# Side-chain replacements in a minibinder modelled against lipoprotein NlpI

The target was lipoprotein NlpI from Bacteroidota, or possibly one domain of it.

Target sequence: MRYFFTLFAIVFLLTSCNNKEDRSSKLIRDGIQKLYAAEFEEAMEIFQKSAKLNPKNPEAWFYIGAMYQNKQDFNTAIEYYSKAIDLKNDYADAYYNRGQCWFYLGDRNNSCDDWLLAENYGRENLNELLDKCN

Starting binder sequence: METPKQRSKQLLFIAKQFYSRVKSDGSKSEAASELEDFIKNHADDLDEEDEAELRKLMAALLEQ

Modelled complex:
């Protein structure tokens, strides 16, 4: 009897967690469709909903960072890319974009460190950018 | 709000997010076709310089 109630609670928690993950991922796909249509403000709202629903979704934080970078708010973009990286430490695209933000802020050391990490985690075709680091 | 040049740069940035590399389950011709559709759908907002940069990206995707 004790294992029955414990197992039921575990199954209920797992199904509730999976439902939030599924909805968070669907919101990311909806936001990406808004990006394709160049509806950037609506995309931002959708990505913010995704992050609120599942704060452990690194893509949600990545796309919020991308929306701030798109507005040329590089400092705020760096904060959100860093949150995505904290959740997924091999997130090559987040390192690449954060490196771009550092570059526009004039911080060559942080820019080049991030671009090297992006390459190490599988982002290709960085040779021209990394040549600028030396 | 946004100037036409700012709008063009925003489109350029977003296109690079989607099409800077081929996805693991995609093909180079599919990525290039999607980028061409993006350029056509937003042609009125892309300035000449930014459109040219996207077409260089498209060529690089095909020639990899």
């Amino acid at each position: 009897m004790r294992y029955f109630f414990t197992l039921f609670a575990i199954v209920f928690l797992l199904t509730s967690c999976n439902n939030k993950e599924d909805r968070s991922s669907k919101l990311i796909r909806d936001g990406i469709q808004k990006l394709y249509a160049a509806e950037f403000e609506e995309a931002m709202e959708i990505f913010q909903k995704s992050a609120k629903l599942n704060p452990k979704n690194p893509e949600a934080w990545f796309y919020i960072g991308a929306m701030y970078q798109n507005k040329q708010d590089f400092n705020t973009a760096i904060e959100y890319y860093s949150k995505a990286i904290d959740l997924k430490n091999d997130y090559a695209d987040a390192y690449y974009n954060r490196g771009q933000c550092w570059f526009y802020l004039g911080d060559r050391n942080n820019s080049c460190d991030d671009w090297l990490l992006a390459e190490n985690y599988g982002r290709e075709n960085l040779n021209e950018l990394l040549d600028k680091c030396n | 709000m946004e100037t036409p040049k700012q709008r063009s740069k925003q489109l350029l940035f977003i296109a690079k997010q989607f099409y800077s590399r081929v996805k693991s389950d995609g093909s180079k011709s599919e990525a290039a076709s999607e980028l061409e559709d993006f350029i056509k759908n937003h042609a009125d907002d892309l300035d000449e310089e930014d459109e040219a940069e996207l077409r260089k990206l498209m060529a690089a995707l095909l020639e990899q």

All complexes described here were modelled, and the binding outcomes are predictions drawn from those models rather than measurements.

## Arginine 21 to tyrosine

The starting binder served as the template. Arginine 21, in its first helix, formed a salt bridge with target Asp93 and was replaced with tyrosine. Predicted affinity fell sharply. Tyr21 lay against target Ile32, while binder Arg7 lost its hydrogen bond to the target backbone and binder Phe18 lost contact with target Leu35. The added packing apparently could not offset the missing charge pair and these other losses.

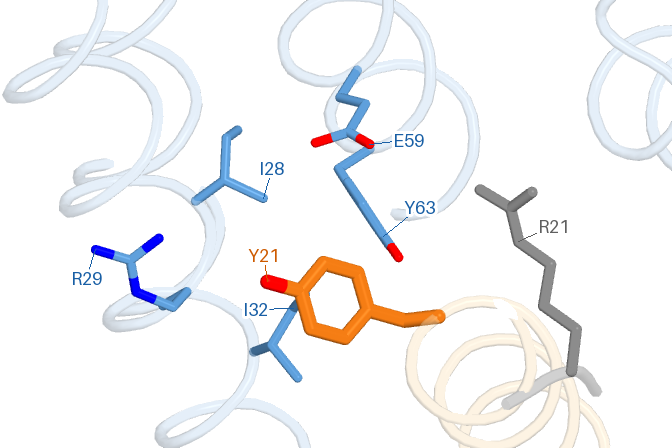
Arginine 21 to tyrosine near target Ile32 and Glu59, with the old binder overlaid on the new pose, the old side chain in gray, the new one in orange and target residues in blue. Dashes in these pictures mark polar contacts in a single prediction; the discussion ignores those that don't recur across predictions.

## Arginine 7 to tyrosine

Arginine 7, early in the first helix, donated a hydrogen bond to the backbone of Ala38 in a target loop. With tyrosine in its place, the modelled interface deteriorated severely. The variant could not be placed reliably on the target. A rigid ring may be a poor substitute for arginine's long, flexible reach to the loop.

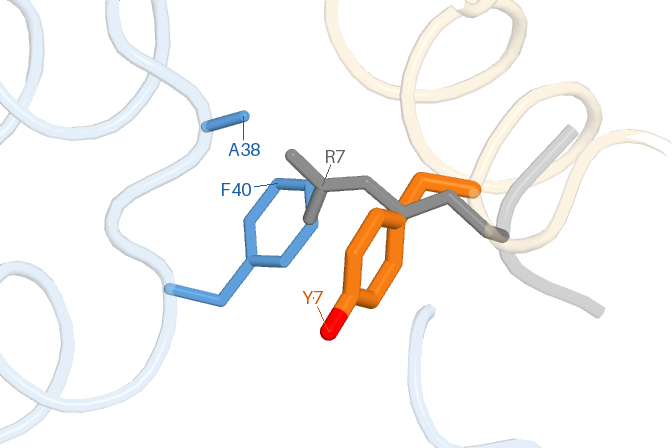
Arginine 7 to tyrosine, beside target Ala38 and Phe40.

## Arginine 7 to alanine

The same arginine, with its bond to target Ala38, was next shortened to alanine. Predicted binding was weaker. Ala7 made no lasting contact, and binder His42 also left Ala38. Binder Gln10 and Ser20 gained hydrogen bonds to the target's Asn70 backbone and Asp93, respectively, and binder Arg21 met target Ile32, but these gains seemingly did not make up for releasing the loop.

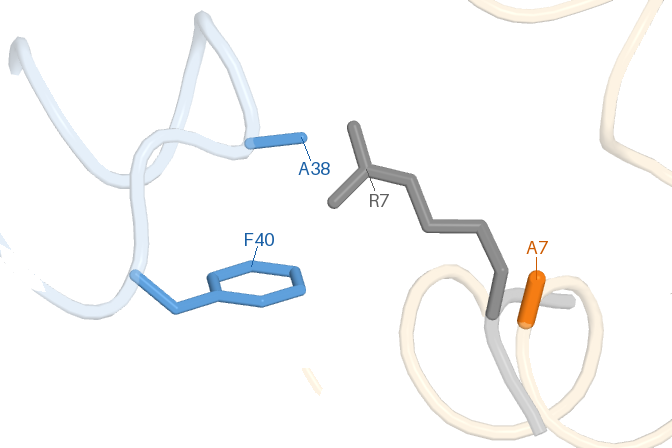
Arginine 7 to alanine, with target Ala38 and Phe40.

## Arginine 7 to glutamate

Replacing arginine 7 with glutamate reversed the charge facing the backbone of target Ala38. The modelled interaction became much weaker, and no dependable binding arrangement emerged. A carboxylate cannot donate a hydrogen bond as arginine does, and negative charge may be unfavorable near the backbone oxygens of this loop.

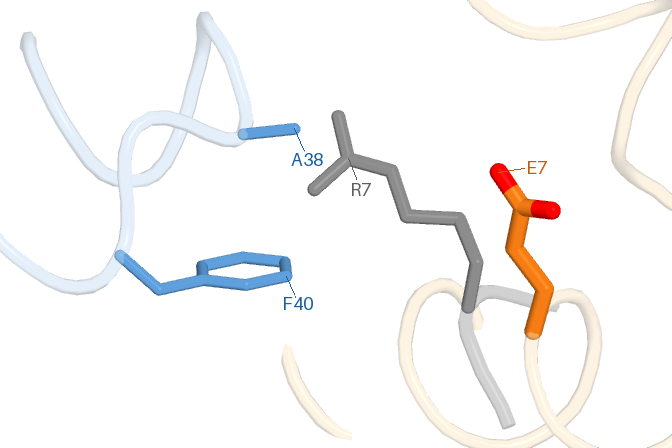
Arginine 7 to glutamate, near target Ala38 and Phe40.

## Phenylalanine 13 to tyrosine

Phenylalanine 13, in the first helix, rested against target Ala66, Gln69 and Asn70. Its replacement with tyrosine added only a hydroxyl group. Predicted affinity dropped steeply. The binder's position became uncertain, so the cause could not be read from contacts, but the site may lack room or a partner for the hydroxyl.

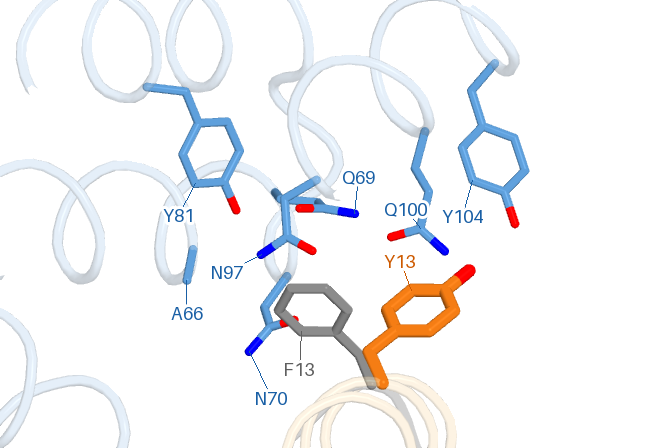
Phenylalanine 13 to tyrosine, among target residues including Ala66, Gln69 and Asn70.

## Phenylalanine 18 to arginine

Further along the first helix, phenylalanine 18 covered target Ile32, Leu35 and Tyr36. This variant carried arginine instead. Predicted binding was far weaker, and the model settled on no trustworthy complex. Burying a charged group against this largely nonpolar patch would probably cost hydration with little in return.

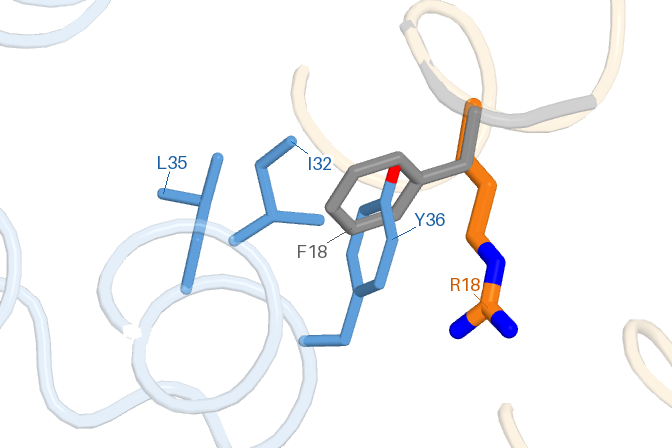
Phenylalanine 18 to arginine, facing target Ile32, Leu35 and Tyr36.

## Phenylalanine 18 to isoleucine

The same ring over target Ile32, Leu35 and Tyr36 was then exchanged for isoleucine. The modelled interface improved, and this variant became the template. Ile18 itself retained only Tyr36, and binder Arg7 lost its backbone hydrogen bond. However, binder Ser20 gained a hydrogen bond to target Asp93, and binder Arg21 now lay along target Ile32 and formed a salt bridge with Glu59. A smaller side chain that remained hydrophobic may have let the helix settle more favorably.

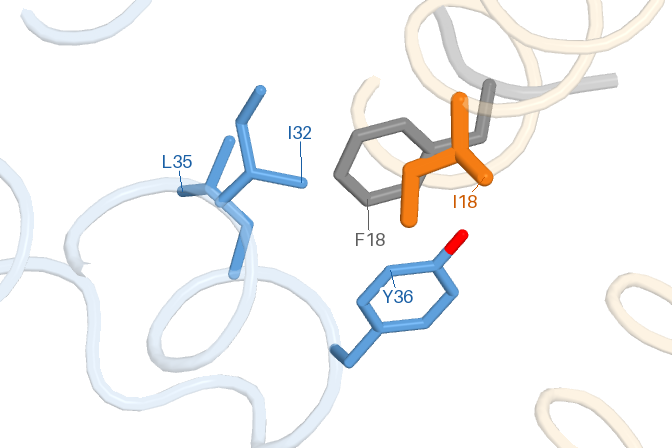
Phenylalanine 18 to isoleucine, facing target Ile32, Leu35 and Tyr36.

## Arginine 21 to tyrosine with Ile18 present

Arginine 21, now engaging target Ile32 and Glu59, was again replaced with tyrosine. Predicted affinity was essentially unchanged, and the template was kept. Tyr21 preserved the Ile32 contact but not the salt bridge. Binder Ser20 lost its bond to target Asp93, and binder Lys23 lost a salt bridge with target Glu124. The contacts did not explain why these losses were tolerated, although the contrast with the starting binder suggested that this position's needs depend on its neighbors.

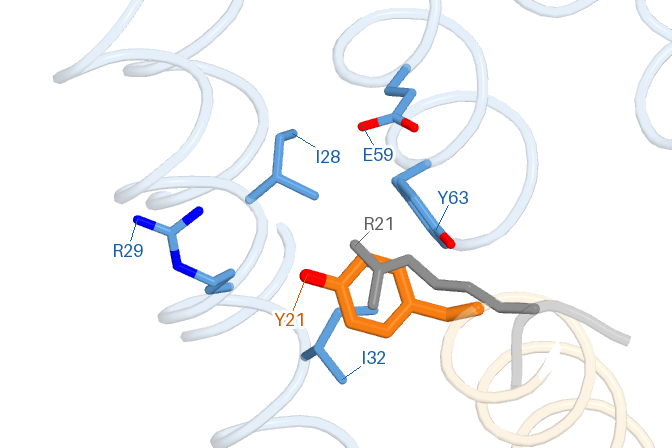
Arginine 21 to tyrosine in the Ile18 template, near target Ile32, Glu59 and Tyr63.

## Serine 24 to lysine

Serine 24, late in the first helix, had no persistent target contact and was replaced with lysine. The modelled interaction stayed about as strong, so the replacement was not retained. Lys24 did form a salt bridge with target Asp93. Such a pair at an interface edge may gain little once the costs of displacing water and restraining the lysine are paid.

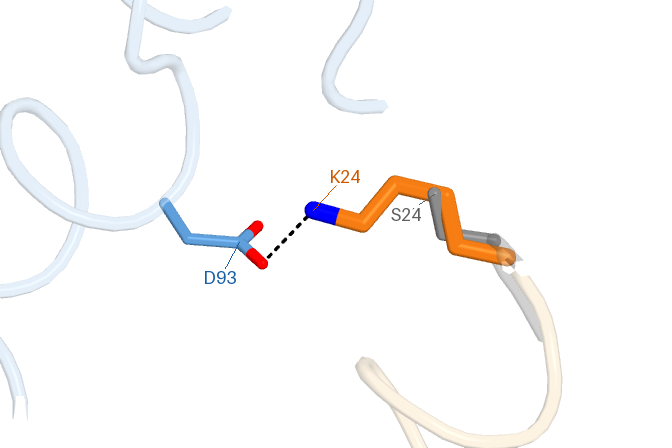
Serine 24 to lysine, with target Asp93.

## Phenylalanine 38 to alanine

In the binder's second helix, phenylalanine 38 leaned against target Tyr36. Cutting it back to alanine made predicted binding weaker. Ala38 of the binder still touched Tyr36, binder Leu35 joined it, and binder Arg21 reached target Tyr63. A methyl group nevertheless offers far less surface than a ring, which likely left Tyr36 less well covered.

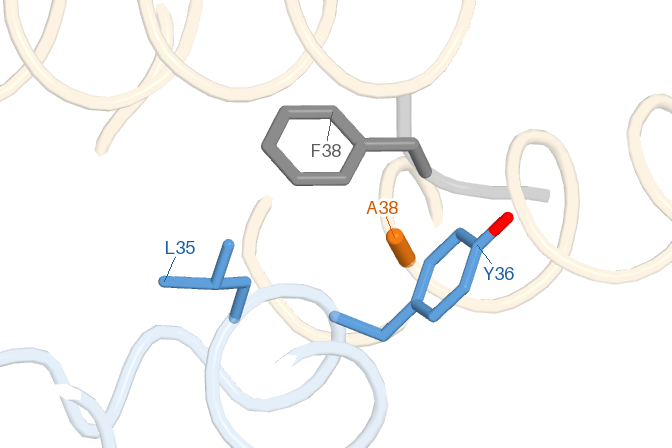
Phenylalanine 38 to alanine, beside target Leu35 and Tyr36.

## Serine 20 to asparagine

Serine 20, in the first helix, was hydrogen-bonded to target Asp93 and was changed to asparagine. Predicted affinity held roughly level, and the template remained in place. Asn20 only grazed target Asp93 and Arg123, suggesting that the serine's bond contributed little on balance.

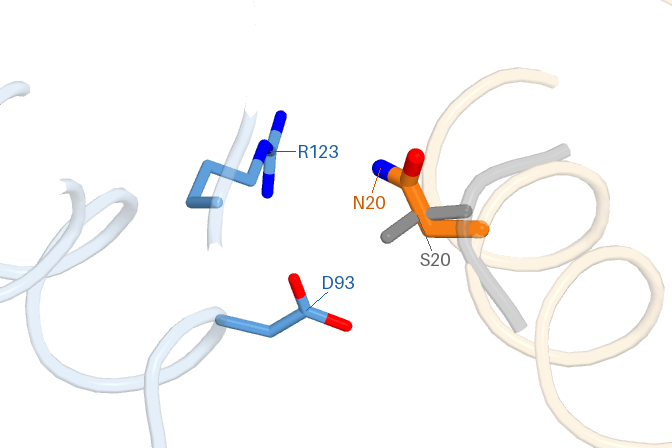
Serine 20 to asparagine, near target Asp93 and Arg123.

## Arginine 7 to glutamate with Ile18 present

In this template, arginine 7 made only glancing contact with target Ala38 and Phe40. When it was replaced with glutamate, the modelled interface deteriorated, though less than it had in the starting binder. Glu7 found no stable partner, and binder Gln10 lost contact with target Phe40, while binder Arg21 gained target Tyr63. Arginine's charge or length may thus help position this end of the helix even without a hydrogen bond.

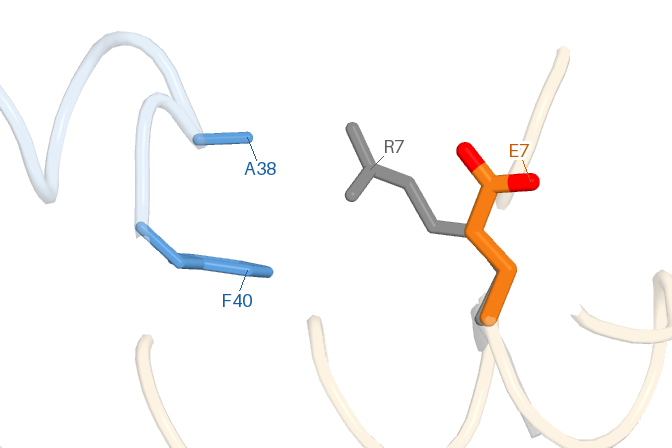
Arginine 7 to glutamate in the Ile18 template, near target Ala38 and Phe40.

## Phenylalanine 13 to tyrosine with Ile18 present

Phenylalanine 13, still against target Ala66, Gln69 and Asn70, was once more replaced with tyrosine. Predicted binding was much weaker, and the docking geometry was again unreliable. The same result in both backgrounds pointed to a local intolerance of the hydroxyl.

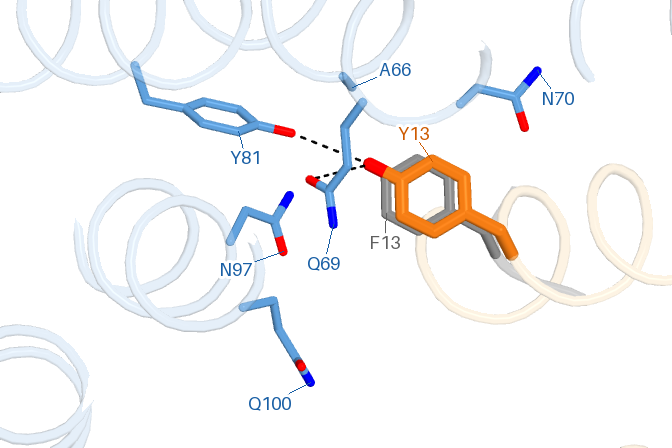
Phenylalanine 13 to tyrosine in the Ile18 template, with target residues including Ala66, Gln69 and Asn70.

## Glutamine 17 to glutamate

Glutamine 17, in the middle of the first helix, formed a hydrogen bond with target Asn97. It was replaced with glutamate, which is similar in shape but charged. Predicted affinity fell. Glu17 kept the bond to Asn97, so the contacts alone did not account for the decline. A carboxylate is harder to strip of water than an amide, which could explain it.

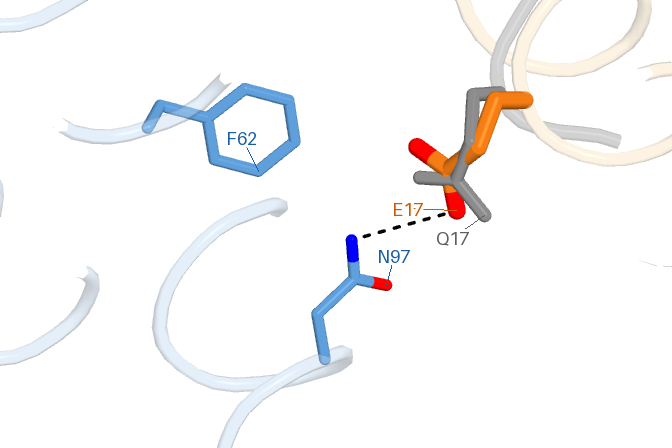
Glutamine 17 to glutamate, beside target Phe62 and Asn97.

## Phenylalanine 13 to histidine

Histidine, a smaller and more polar ring, took the place of phenylalanine 13 against target Ala66, Gln69 and Asn70. The modelled interaction weakened greatly, with no credible placement of the binder. Together with the tyrosine variants, this suggested that the site favors a nonpolar ring and that aromatic character alone is not enough.

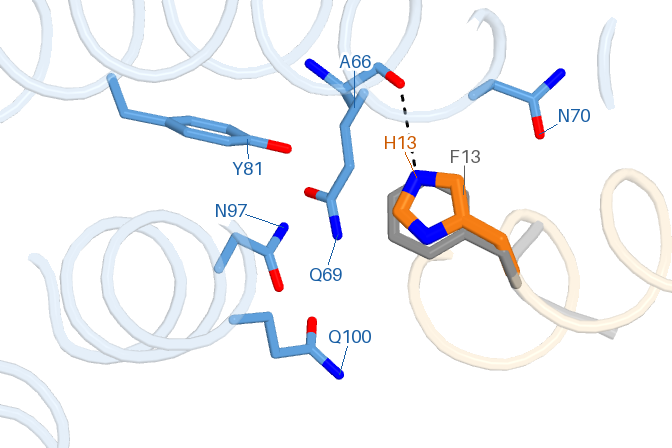
Phenylalanine 13 to histidine, with target residues including Ala66, Gln69 and Asn70.

## Asparagine 41 to leucine

Asparagine 41, in the second helix, had no consistent contact with the target and was replaced with leucine. Predicted affinity rose, and the variant, carrying Ile18 and Leu41, became the template. Leu41 settled against target Tyr36, while binder Ile18 shifted from Tyr36 to Ile32. Binder Ser20 and Arg21 lost their respective contacts with target Asp93 and Ile32. Added hydrophobic cover for Tyr36 probably outweighed those losses, and leucine's preference for helices may also have helped.

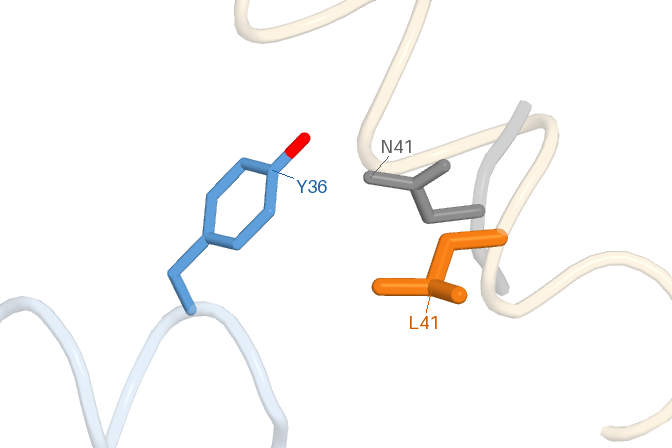
Asparagine 41 to leucine, beside target Tyr36.

## Glutamate 34 to phenylalanine

Glutamate 34, also in the second helix, only brushed target Tyr36. With phenylalanine there, the modelled interaction grew stronger, and the replacement joined Ile18 and Leu41 in the template. Phe34 pressed against Tyr36, and binder Ile18 returned to that ring. Binder Ser20 regained its bond to target Asp93, and binder Arg21 its contact with target Ile32. Exchanging a charge for an aromatic surface likely extended the hydrophobic enclosure of Tyr36.

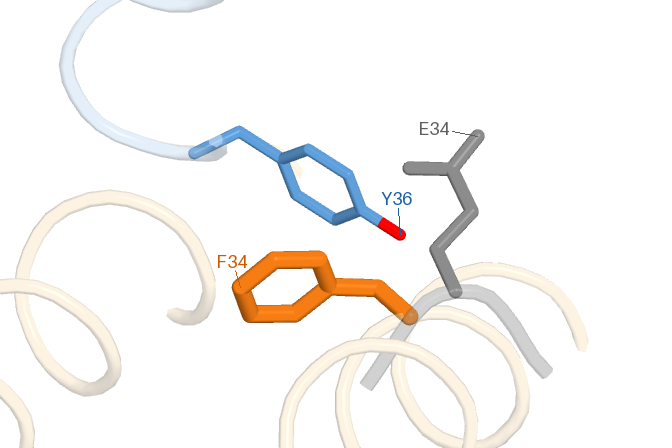
Glutamate 34 to phenylalanine, beside target Tyr36.

## Phenylalanine 13 to glutamate

Phenylalanine 13 continued to lie against target Ala66, Gln69 and Asn70, and in this variant it became glutamate. The modelled interface deteriorated markedly, and the template was retained. Glu13 held no steady contact, binder Ile14 lost target Asn70, and binder Gln17 lost its bond to target Asn97. Binder Arg21 lay against target Glu59 but came close to the like charge of target Arg29. These wider changes suggested that the nonpolar ring helps seat the whole first helix.

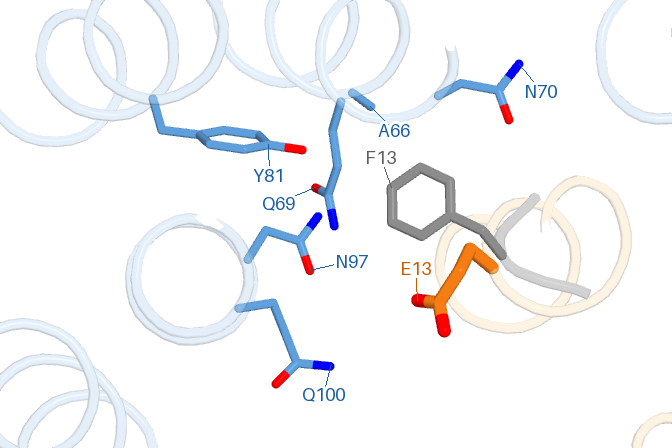
Phenylalanine 13 to glutamate, with target residues including Ala66, Gln69, Asn70 and Asn97.

## The final design and what the target favors

The best design combined phenylalanine 18 to isoleucine, glutamate 34 to phenylalanine and asparagine 41 to leucine. Its predicted binding was far stronger than that of the starting binder, and its interface was modelled with confidence.

Final binder sequence: METPKQRSKQLLFIAKQIYSRVKSDGSKSEAASFLEDFIKLHADDLDEEDEAELRKLMAALLEQ

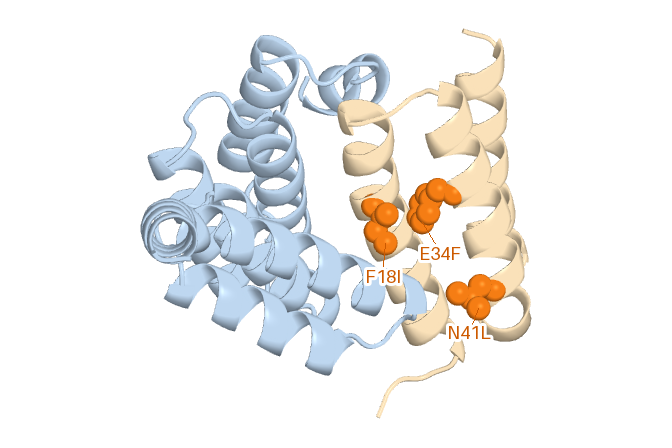
The whole final complex, with the target in pale blue, the binder in pale orange and the side chains that differ from the start as orange spheres.

The predictions favored hydrophobic cover around target Tyr36, supplied by binder Ile18, Phe34, Phe38 and Leu41. In the final model, Ile18 also reached target Ile32 and Leu35, and binder His42 hydrogen-bonded to the Tyr36 backbone. Position 18 did best with a moderately sized nonpolar side chain, whereas arginine there or alanine at position 38 lowered predicted affinity.

Along the first helix, the models strongly favored phenylalanine at position 13, against target Ala66, Gln69 and Asn70, over tyrosine, histidine or glutamate. Binder Gln10 and Ile14 flanked it, contacting target Phe40 and Asn70, but were not varied. A neutral amide was preferred to an acid at position 17, opposite target Asn97. Arginine was preferred at position 7, even though it made no firm contact in the final model.

The polar edge near target Asp93 and Glu59 appeared more permissive. Replacements at binder positions 20 and 24 made little predicted difference, and arginine 21 gave way to tyrosine without penalty only once Ile18 was present. Overall, the predictions favored extending nonpolar packing around target Tyr36, keeping polar groups out of binder position 13, and avoiding negative charge at positions 7 and 17.